A nanobody against a crAss001_48 related protein from Burkholderiales

The target was a crAss001_48 related protein, possibly a single domain of it: MTAGLMPHELRVVHEKNELDERLAKLNSFIAGEAFAKLDWEDSKLLVRQSGLMTQLQGVLADRIARFSAKK

The starting design was a 123-residue nanobody: QVQLVESGGGLVQAGGSLRLSCAASGRTDDRYKYGWFRQAPGKERESVAAITLGDGGTHYADSVKGRFTISRDNSKNTVYLQMNSLKPEDTAVYYCAAYTINLSNGGGFREYWGQGTQVTVSS

Modelled complex:
Amino acid sequence: MTAGLMPHELRVVHEKNELDERLAKLNSFIAGEAFAKLDWEDSKLLVRQSGLMTQLQGVLADRIARFSAKK
Amino acid sequence: QVQLVESGGGLVQAGGSLRLSCAASGRTDDRYKYGWFRQAPGKERESVAAITLGDGGTHYADSVKGRFTISRDNSKNTVYLQMNSLKPEDTAVYYCAAYTINLSNGGGFREYWGQGTQVTVSS
Repeated sequence: MTAGLMPHELRVVHEKNELDERLAKLNSFIAGEAFAKLDWEDSKLLVRQSGLMTQLQGVLADRIARFSAKK
Repeated sequence: QVQLVESGGGLVQAGGSLRLSCAASGRTDDRYKYGWFRQAPGKERESVAAITLGDGGTHYADSVKGRFTISRDNSKNTVYLQMNSLKPEDTAVYYCAAYTINLSNGGGFREYWGQGTQVTVSS
């Protein structure tokens, strides 16, 4: 339980959790057999998508860490 | 950074065979997707074949299916293109390309290209 967080801080935690789940599913697909058979451009777009989601994940984690550090 | 160097191009008669190599160096400990592309004079560059690490999944352009085979030697960080039953229309500069499929370190997307190797198929 993340007691003591403001409503907008809780929304960021929720966003991070949803992102974590979606990113794990995307990365599982990228590691799989169906992905390996995609043409170059389609597979490139999925990898670019995973990369951007990973960067956002890092930013959200940093923001969440600052919520706790300021309390 | 990844550096890609193609080799094995040359002049060959129609019906002949040729094997291209793409040697990868630099930071190549990540998983990669590799591809061969070609560009004939006056035409746009086109995808020829691609291979992904792991289960070795491949993809081929329709114009080369059954004639060309992409493969990889994991021990040497080298990707090959075996070209059989060559035709004059296969004449082009062939390029190797790669990108890492693992961006979990937060790094940005990068696509790497070699300088190309000429393949000329005579009648």

All structures were computed, and every verdict on binding came from a predicted score for the interface, with nothing measured. Numbering is sequential along each chain and follows no antibody scheme.

The nanobody sat against two target helices and their connecting loops. Its Lys33, Phe37, Ala97, Tyr99 and Glu111 gathered around target Trp40. In CDR3, Tyr99, Ile101, Leu103 and Phe109 covered target Val47, while Glu111 formed a salt bridge with target Lys44. In CDR2, Thr52 rested on target Ala36, and His59 on target Leu38 and Asp39.

The first mutant changed threonine 58 to glutamine in CDR2 and was inferior by the score. Both side chains only grazed target Ala36 and Lys37, so the contacts did not explain the loss. The starting design remained the incumbent, the best so far and the base for the next mutant.

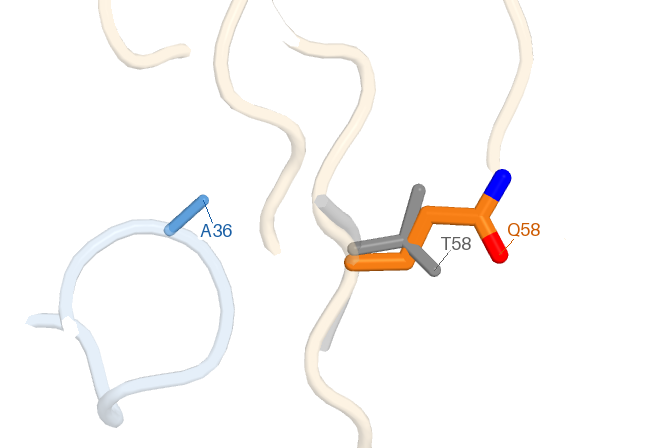
Threonine 58 to glutamine beside target Ala36, with the old side chain gray, the new one orange and the target blue. Only one of the repeated predictions is pictured each time, with dashes for its possible hydrogen bonds; the discussion ignores those that don't recur across predictions.

Alanine 97 to valine with threonine 100 to valine, both in CDR3, made the modelled interaction far weaker. Ala97 had lain against target Trp40, and Thr100 had brushed target Val47. The mutant could not be placed reliably. Crowding at Trp40 was plausible, but neither change was tested alone.

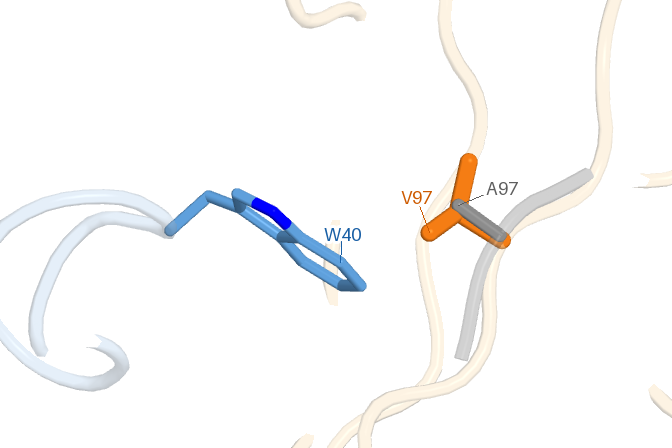
Alanine 97 to valine near target Trp40, with the mutant laid onto the earlier design's pose.

Tyrosine 34 to lysine in CDR1, with tyrosine 99 to aspartate in CDR3, was far inferior by the score. Tyr34 had hardly reached target Trp40, whereas Tyr99 had packed against Trp40, Lys44 and Val47. No dependable pose emerged. Burying a carboxylate there may have been costly, though the lysine could also have contributed.

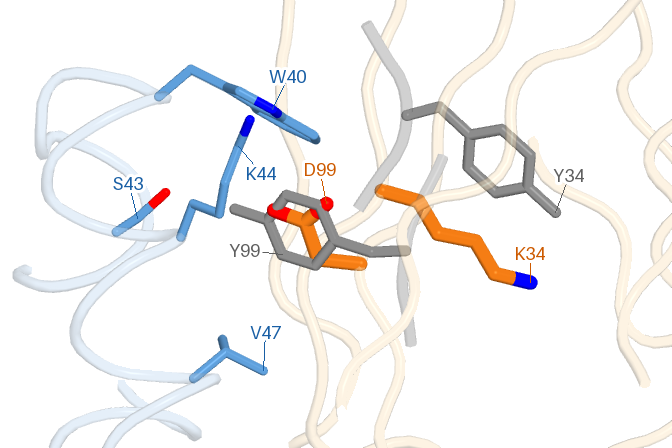
Tyrosine 99 to aspartate and tyrosine 34 to lysine, with target Trp40, Ser43, Lys44 and Val47.

With glycine 106 to isoleucine in CDR3, the modelled interaction got much weaker. The glycine backbone had hydrogen-bonded to target Gln55, and the mutant's placement was uncertain. A bulky side chain may have blocked a loop shape that glycine allowed.

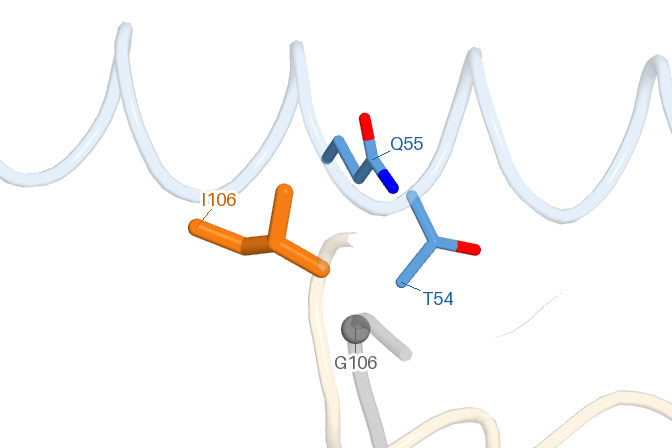
Glycine 106 to isoleucine near target Thr54 and Gln55.

Tyrosine 99 to leucine was superior by the score and became the incumbent. Leucine gave up the tyrosine's hydrogen bonds to target Ser43 and the backbone of Trp40 and Lys44, but packed against these residues and Val47. Binder Tyr32 gained contact with target Ile30 and Val47, and binder Lys33 bonded to the backbone of target Phe35, while binder Leu103 left target Val47 and Gly51. The smaller nonpolar side chain perhaps let CDR1 settle closer.

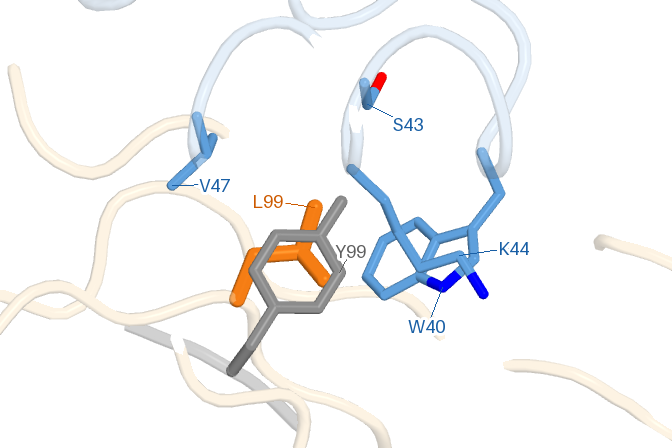
Tyrosine 99 to leucine among target Trp40, Ser43, Lys44 and Val47.

Glycine 54 to serine in CDR2 left the score about level and was not kept. Glycine had skimmed target Ala31, while serine packed against it and hydrogen-bonded to its backbone. The added contact brought no clear predicted benefit.

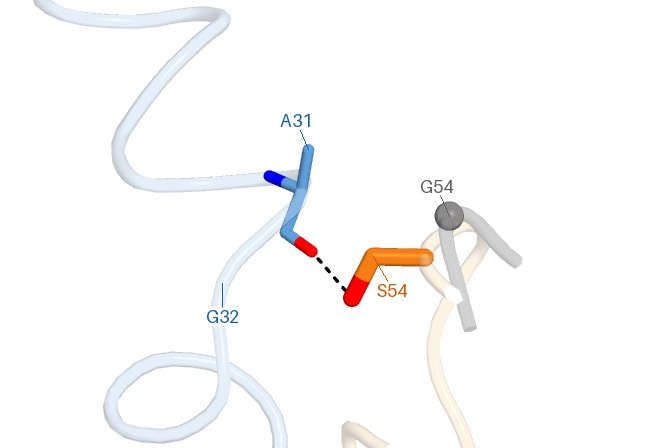
Glycine 54 to serine beside target Ala31 and Gly32.

The modelled interaction became far weaker with glutamate 111 to tyrosine in CDR3. Glutamate had hydrogen-bonded to target Trp40 and paired with Lys44, and the mutant found no convincing pose. Lost charge, added bulk or both were likely causes.

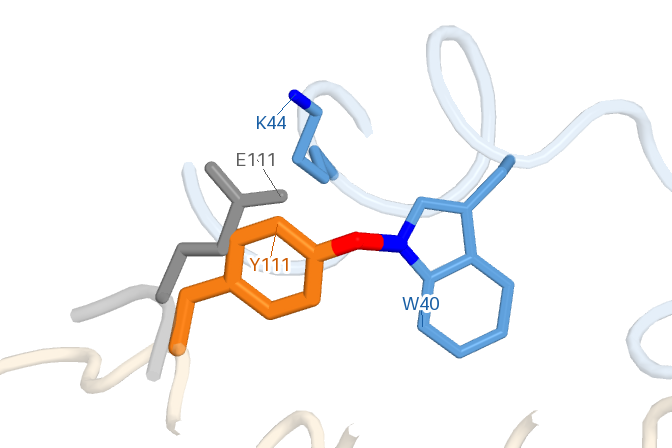
Glutamate 111 to tyrosine with target Trp40 and Lys44.

Phenylalanine 109 to glutamate in CDR3 was inferior by the score. The ring had lain across target Lys44, Val47 and Arg48. Glutamate gained a salt bridge to Arg48 but lost the Lys44 packing, and binder Glu111 now sat near the like-charged target Glu41. Lysine and arginine have long hydrocarbon stems, and covering them seemed worth more here than a new ion pair.

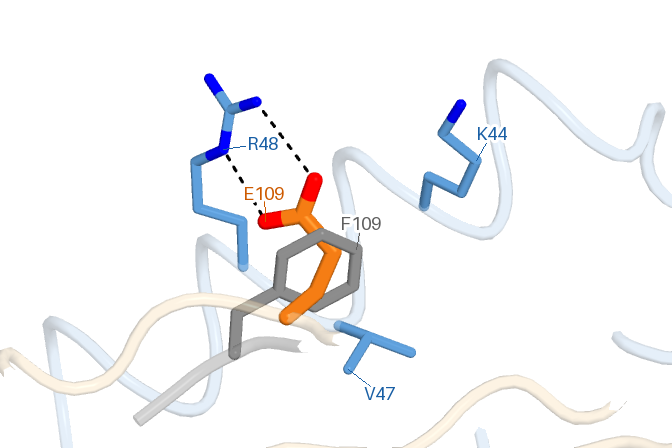
Phenylalanine 109 to glutamate with target Lys44, Val47 and Arg48.

In CDR2, threonine 52 to phenylalanine with glycine 56 to leucine greatly weakened the modelled interaction. Position 52 still met target Phe35 and Ala36, and Leu56 only brushed target Ala31, Glu33 and Ala36, where glycine had made no steady contact. Binder Tyr32 and Leu99 lost target Val47, and binder His59 lost target Ala36, suggesting that the combined bulk shifted the nanobody.

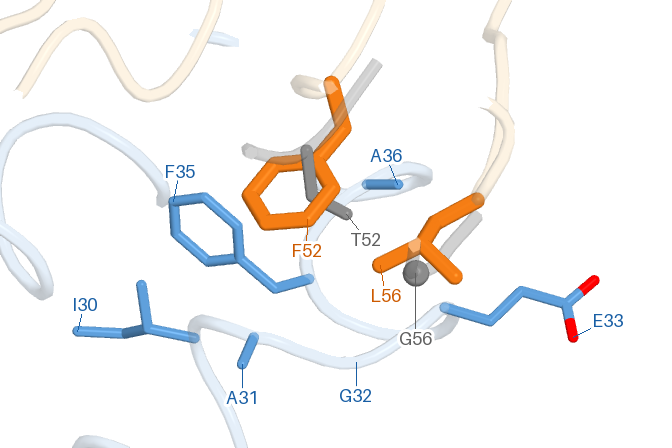
Threonine 52 to phenylalanine and glycine 56 to leucine near target Ala31, Glu33, Phe35 and Ala36.

Leucine 99 to histidine proved far inferior by the score. Histidine kept the packing against target Trp40, Ser43 and Lys44 and added a hydrogen bond to Trp40, but lost Val47. Binder Glu111 also came near target Glu41. The site appeared to value nonpolar fit above hydrogen bonding.

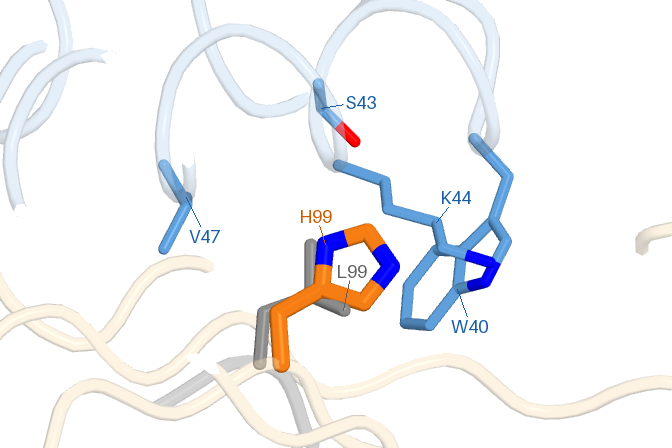
Leucine 99 to histidine among target Trp40, Ser43, Lys44 and Val47.

After glycine 54 to arginine, the modelled interaction was essentially unchanged, and the incumbent stayed. Arginine lay more fully against target Ala31 than glycine had. Together with the serine result, this suggested a tolerant position with little to gain.

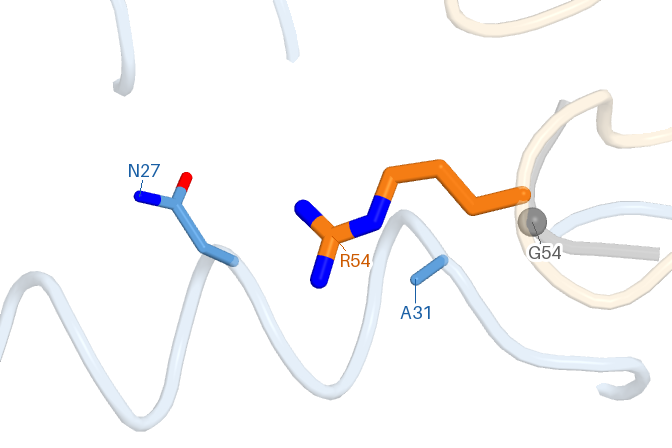
Glycine 54 to arginine near target Asn27 and Ala31.

Phenylalanine 109 to arginine made the modelled interaction much weaker. Arginine lost the ring's contacts with target Val47 and Arg48 and set its positive charge beside Lys44, which it still touched. Repulsion probably compounded the lost packing.

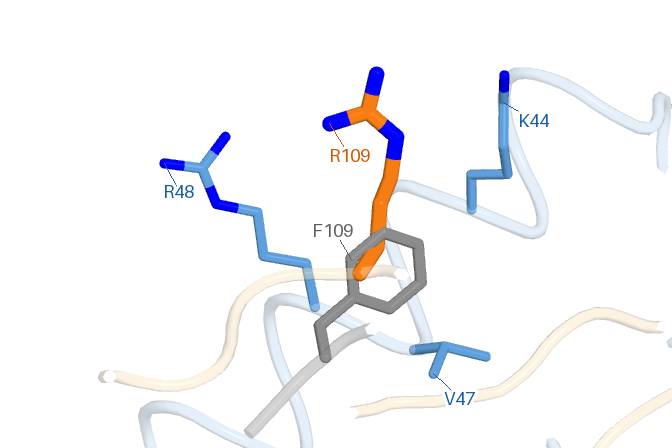
Phenylalanine 109 to arginine with target Lys44, Val47 and Arg48.

A mutant pairing glycine 106 to histidine with phenylalanine 109 to serine was far inferior by the score. The His106 backbone hydrogen-bonded to target Gln55, which the incumbent's glycine only grazed. Ser109 kept target Val47 and Arg48 but lost Lys44, and binder Glu111 approached target Glu41. Either change could have been responsible.

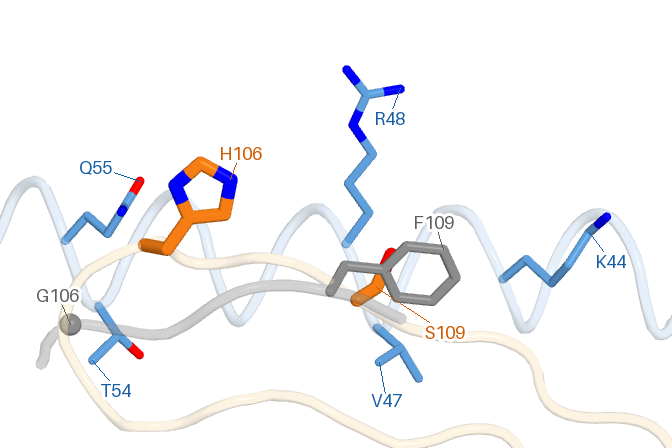
Phenylalanine 109 to serine and glycine 106 to histidine with target Lys44, Val47, Arg48 and Gln55.

Tyrosine 32 to phenylalanine in CDR1 scored about the same and was not carried forward. Both rings rested on target Ile30 and Val47, so the hydroxyl seemed dispensable.

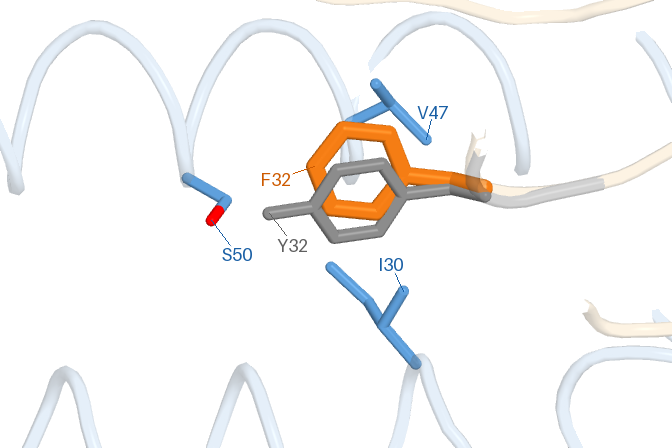
Tyrosine 32 to phenylalanine near target Ile30, Val47 and Ser50.

With tyrosine 32 to lysine and, in CDR2, aspartate 55 to serine, the modelled interaction got stronger, and this mutant became the incumbent. Lys32 kept the contacts with target Ile30 and Val47, presumably through its stem. Asp55 had lacked a steady partner, but Ser55 hydrogen-bonded to the backbone of target Ala31 and Glu33 and lay against Gly32. Binder Thr52 traded packing against target Phe35 for a bond to the Ile30 backbone. Backbone groups at a helix end often lack partners, which could suit a small donor such as serine, although neither change was isolated.

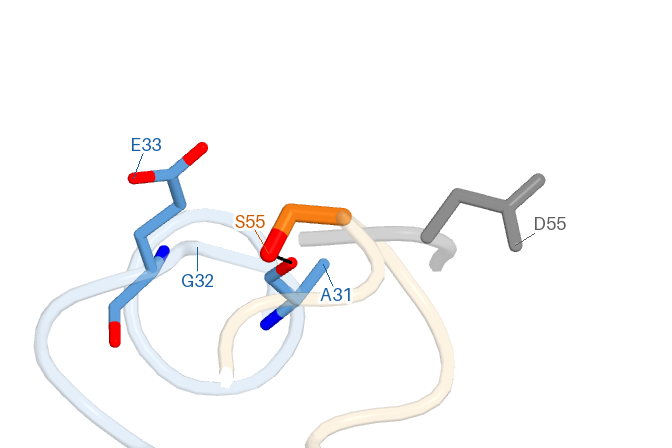
Aspartate 55 to serine beside target Ala31, Gly32 and Glu33.

Phenylalanine 109 to methionine with glutamate 111 to aspartate roughly tied the incumbent by the score and was set aside. Methionine covered target Lys44, Val47 and Arg48 as the ring had, and aspartate kept the bonds to target Trp40 and Lys44. Among other shifts, binder Leu99 reached target Phe35 and binder Lys33 lost its packing against target Ser43. Gains and losses may have cancelled.

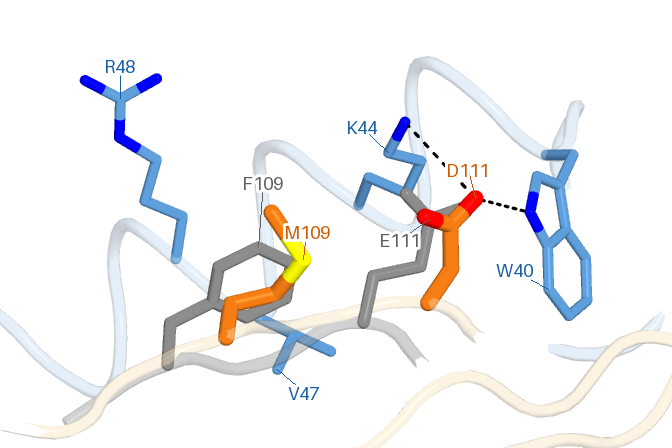
Phenylalanine 109 to methionine and glutamate 111 to aspartate with target Trp40, Lys44, Val47 and Arg48.

Serine 104 to aspartate with glutamate 111 to aspartate, both in CDR3, left the modelled interaction far weaker. Position 104 had no lasting target contact in either form, and Asp111 still bonded to target Trp40 and Lys44. Binder Lys33 stopped packing against target Ser43, but that hardly explained so large a drop.

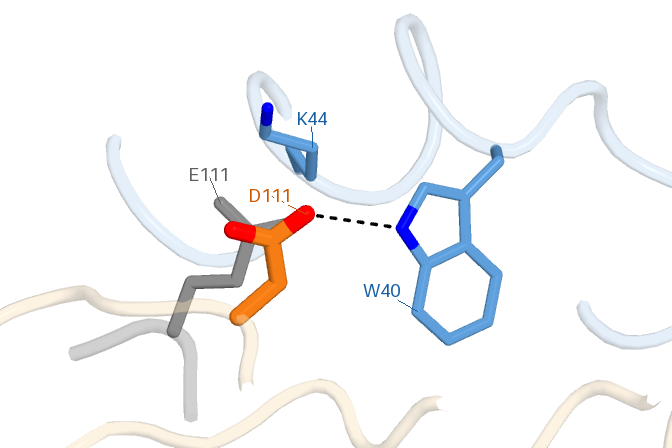
Glutamate 111 to aspartate with target Trp40 and Lys44.

Glycine 57 to histidine in CDR2 was inferior by the score. Glycine had skimmed target Glu33 and Ala36, whereas histidine pressed against Gly32 and Glu33. Binder Ser55 lost target Gly32 and its backbone-to-backbone bond with Ala31, and binder Thr52 swapped its bond to target Ile30 for Phe35 packing. The ring seemed to displace its neighbours.

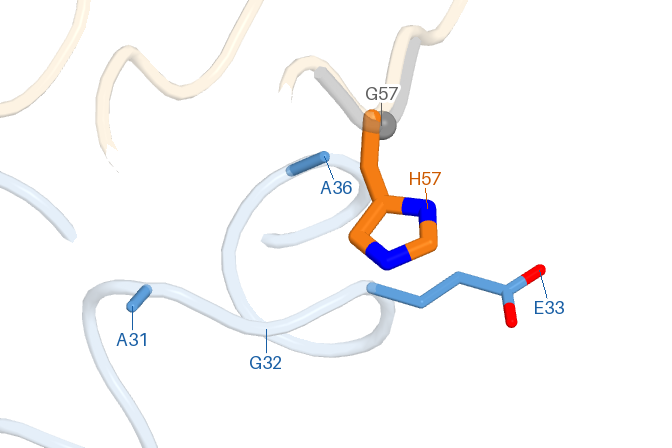
Glycine 57 to histidine near target Ala31, Gly32, Glu33 and Ala36.

Combining glycine 54 to serine with glutamate 111 to aspartate weakened the modelled interaction. Ser54 packed against target Ala31, and Asp111 kept the salt bridge to target Lys44 but lost the Trp40 hydrogen bond. Binder Thr52 lost its bond to target Ile30, and binder Lys33 its packing against target Ser43. Ser54 had been neutral in an earlier incumbent, which cast suspicion on the shorter acid without settling the matter.

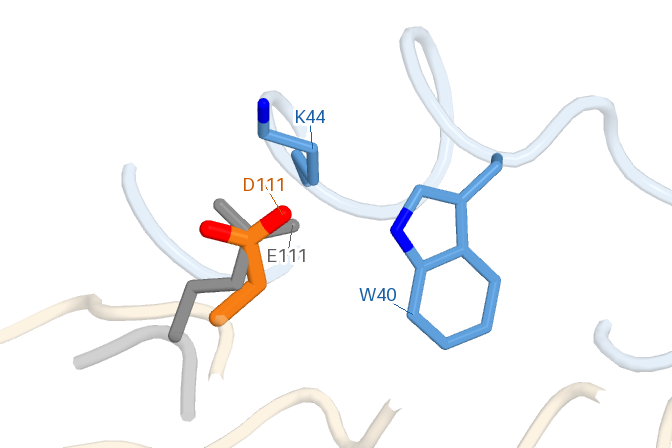
Glutamate 111 to aspartate beside target Trp40 and Lys44.

The best design carried tyrosine 32 to lysine, aspartate 55 to serine and tyrosine 99 to leucine. It was far superior to the start by the score, and its interface was predicted with moderate confidence.

Its sequence was: QVQLVESGGGLVQAGGSLRLSCAASGRTDDRKKYGWFRQAPGKERESVAAITLGSGGTHYADSVKGRFTISRDNSKNTVYLQMNSLKPEDTAVYYCAALTINLSNGGGFREYWGQGTQVTVSS

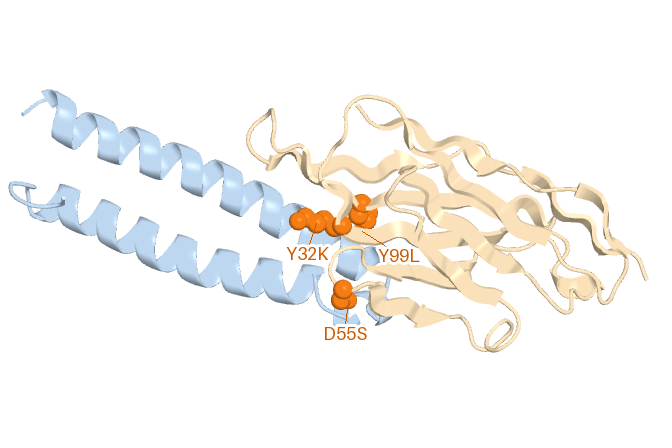
The whole final complex, with the target pale blue, the binder pale orange and side chains that differ from the start as orange spheres.

The predictions favored a binder that covers the target's helical face at Trp40, Ser43, Lys44, Val47 and Arg48. On the binder, this meant a compact nonpolar leucine at 99, a large hydrophobic residue at 109, and glutamate at 111 to reach both target Trp40 and Lys44. Binder Lys33, Phe37 and Ala97 completed the surroundings of that tryptophan, while either a ring or a lysine at 32 could cover target Ile30 and Val47. Near the target backbone from Ile30 to Glu33, the favored design used small hydrogen-bonding residues, Thr52 and Ser55, and binder position 54 was permissive.

The predictions disfavored histidine at binder position 99, either charge at 109, tyrosine at 111, and bulk in place of Gly57 or Gly106. Larger residues at 52, 56 and 97 and aspartate at 111 were also suspect, though tested only in pairs. A new hydrogen bond or salt bridge was generally a poor trade when it cost the packing of binder positions 99 or 109 against the target helix.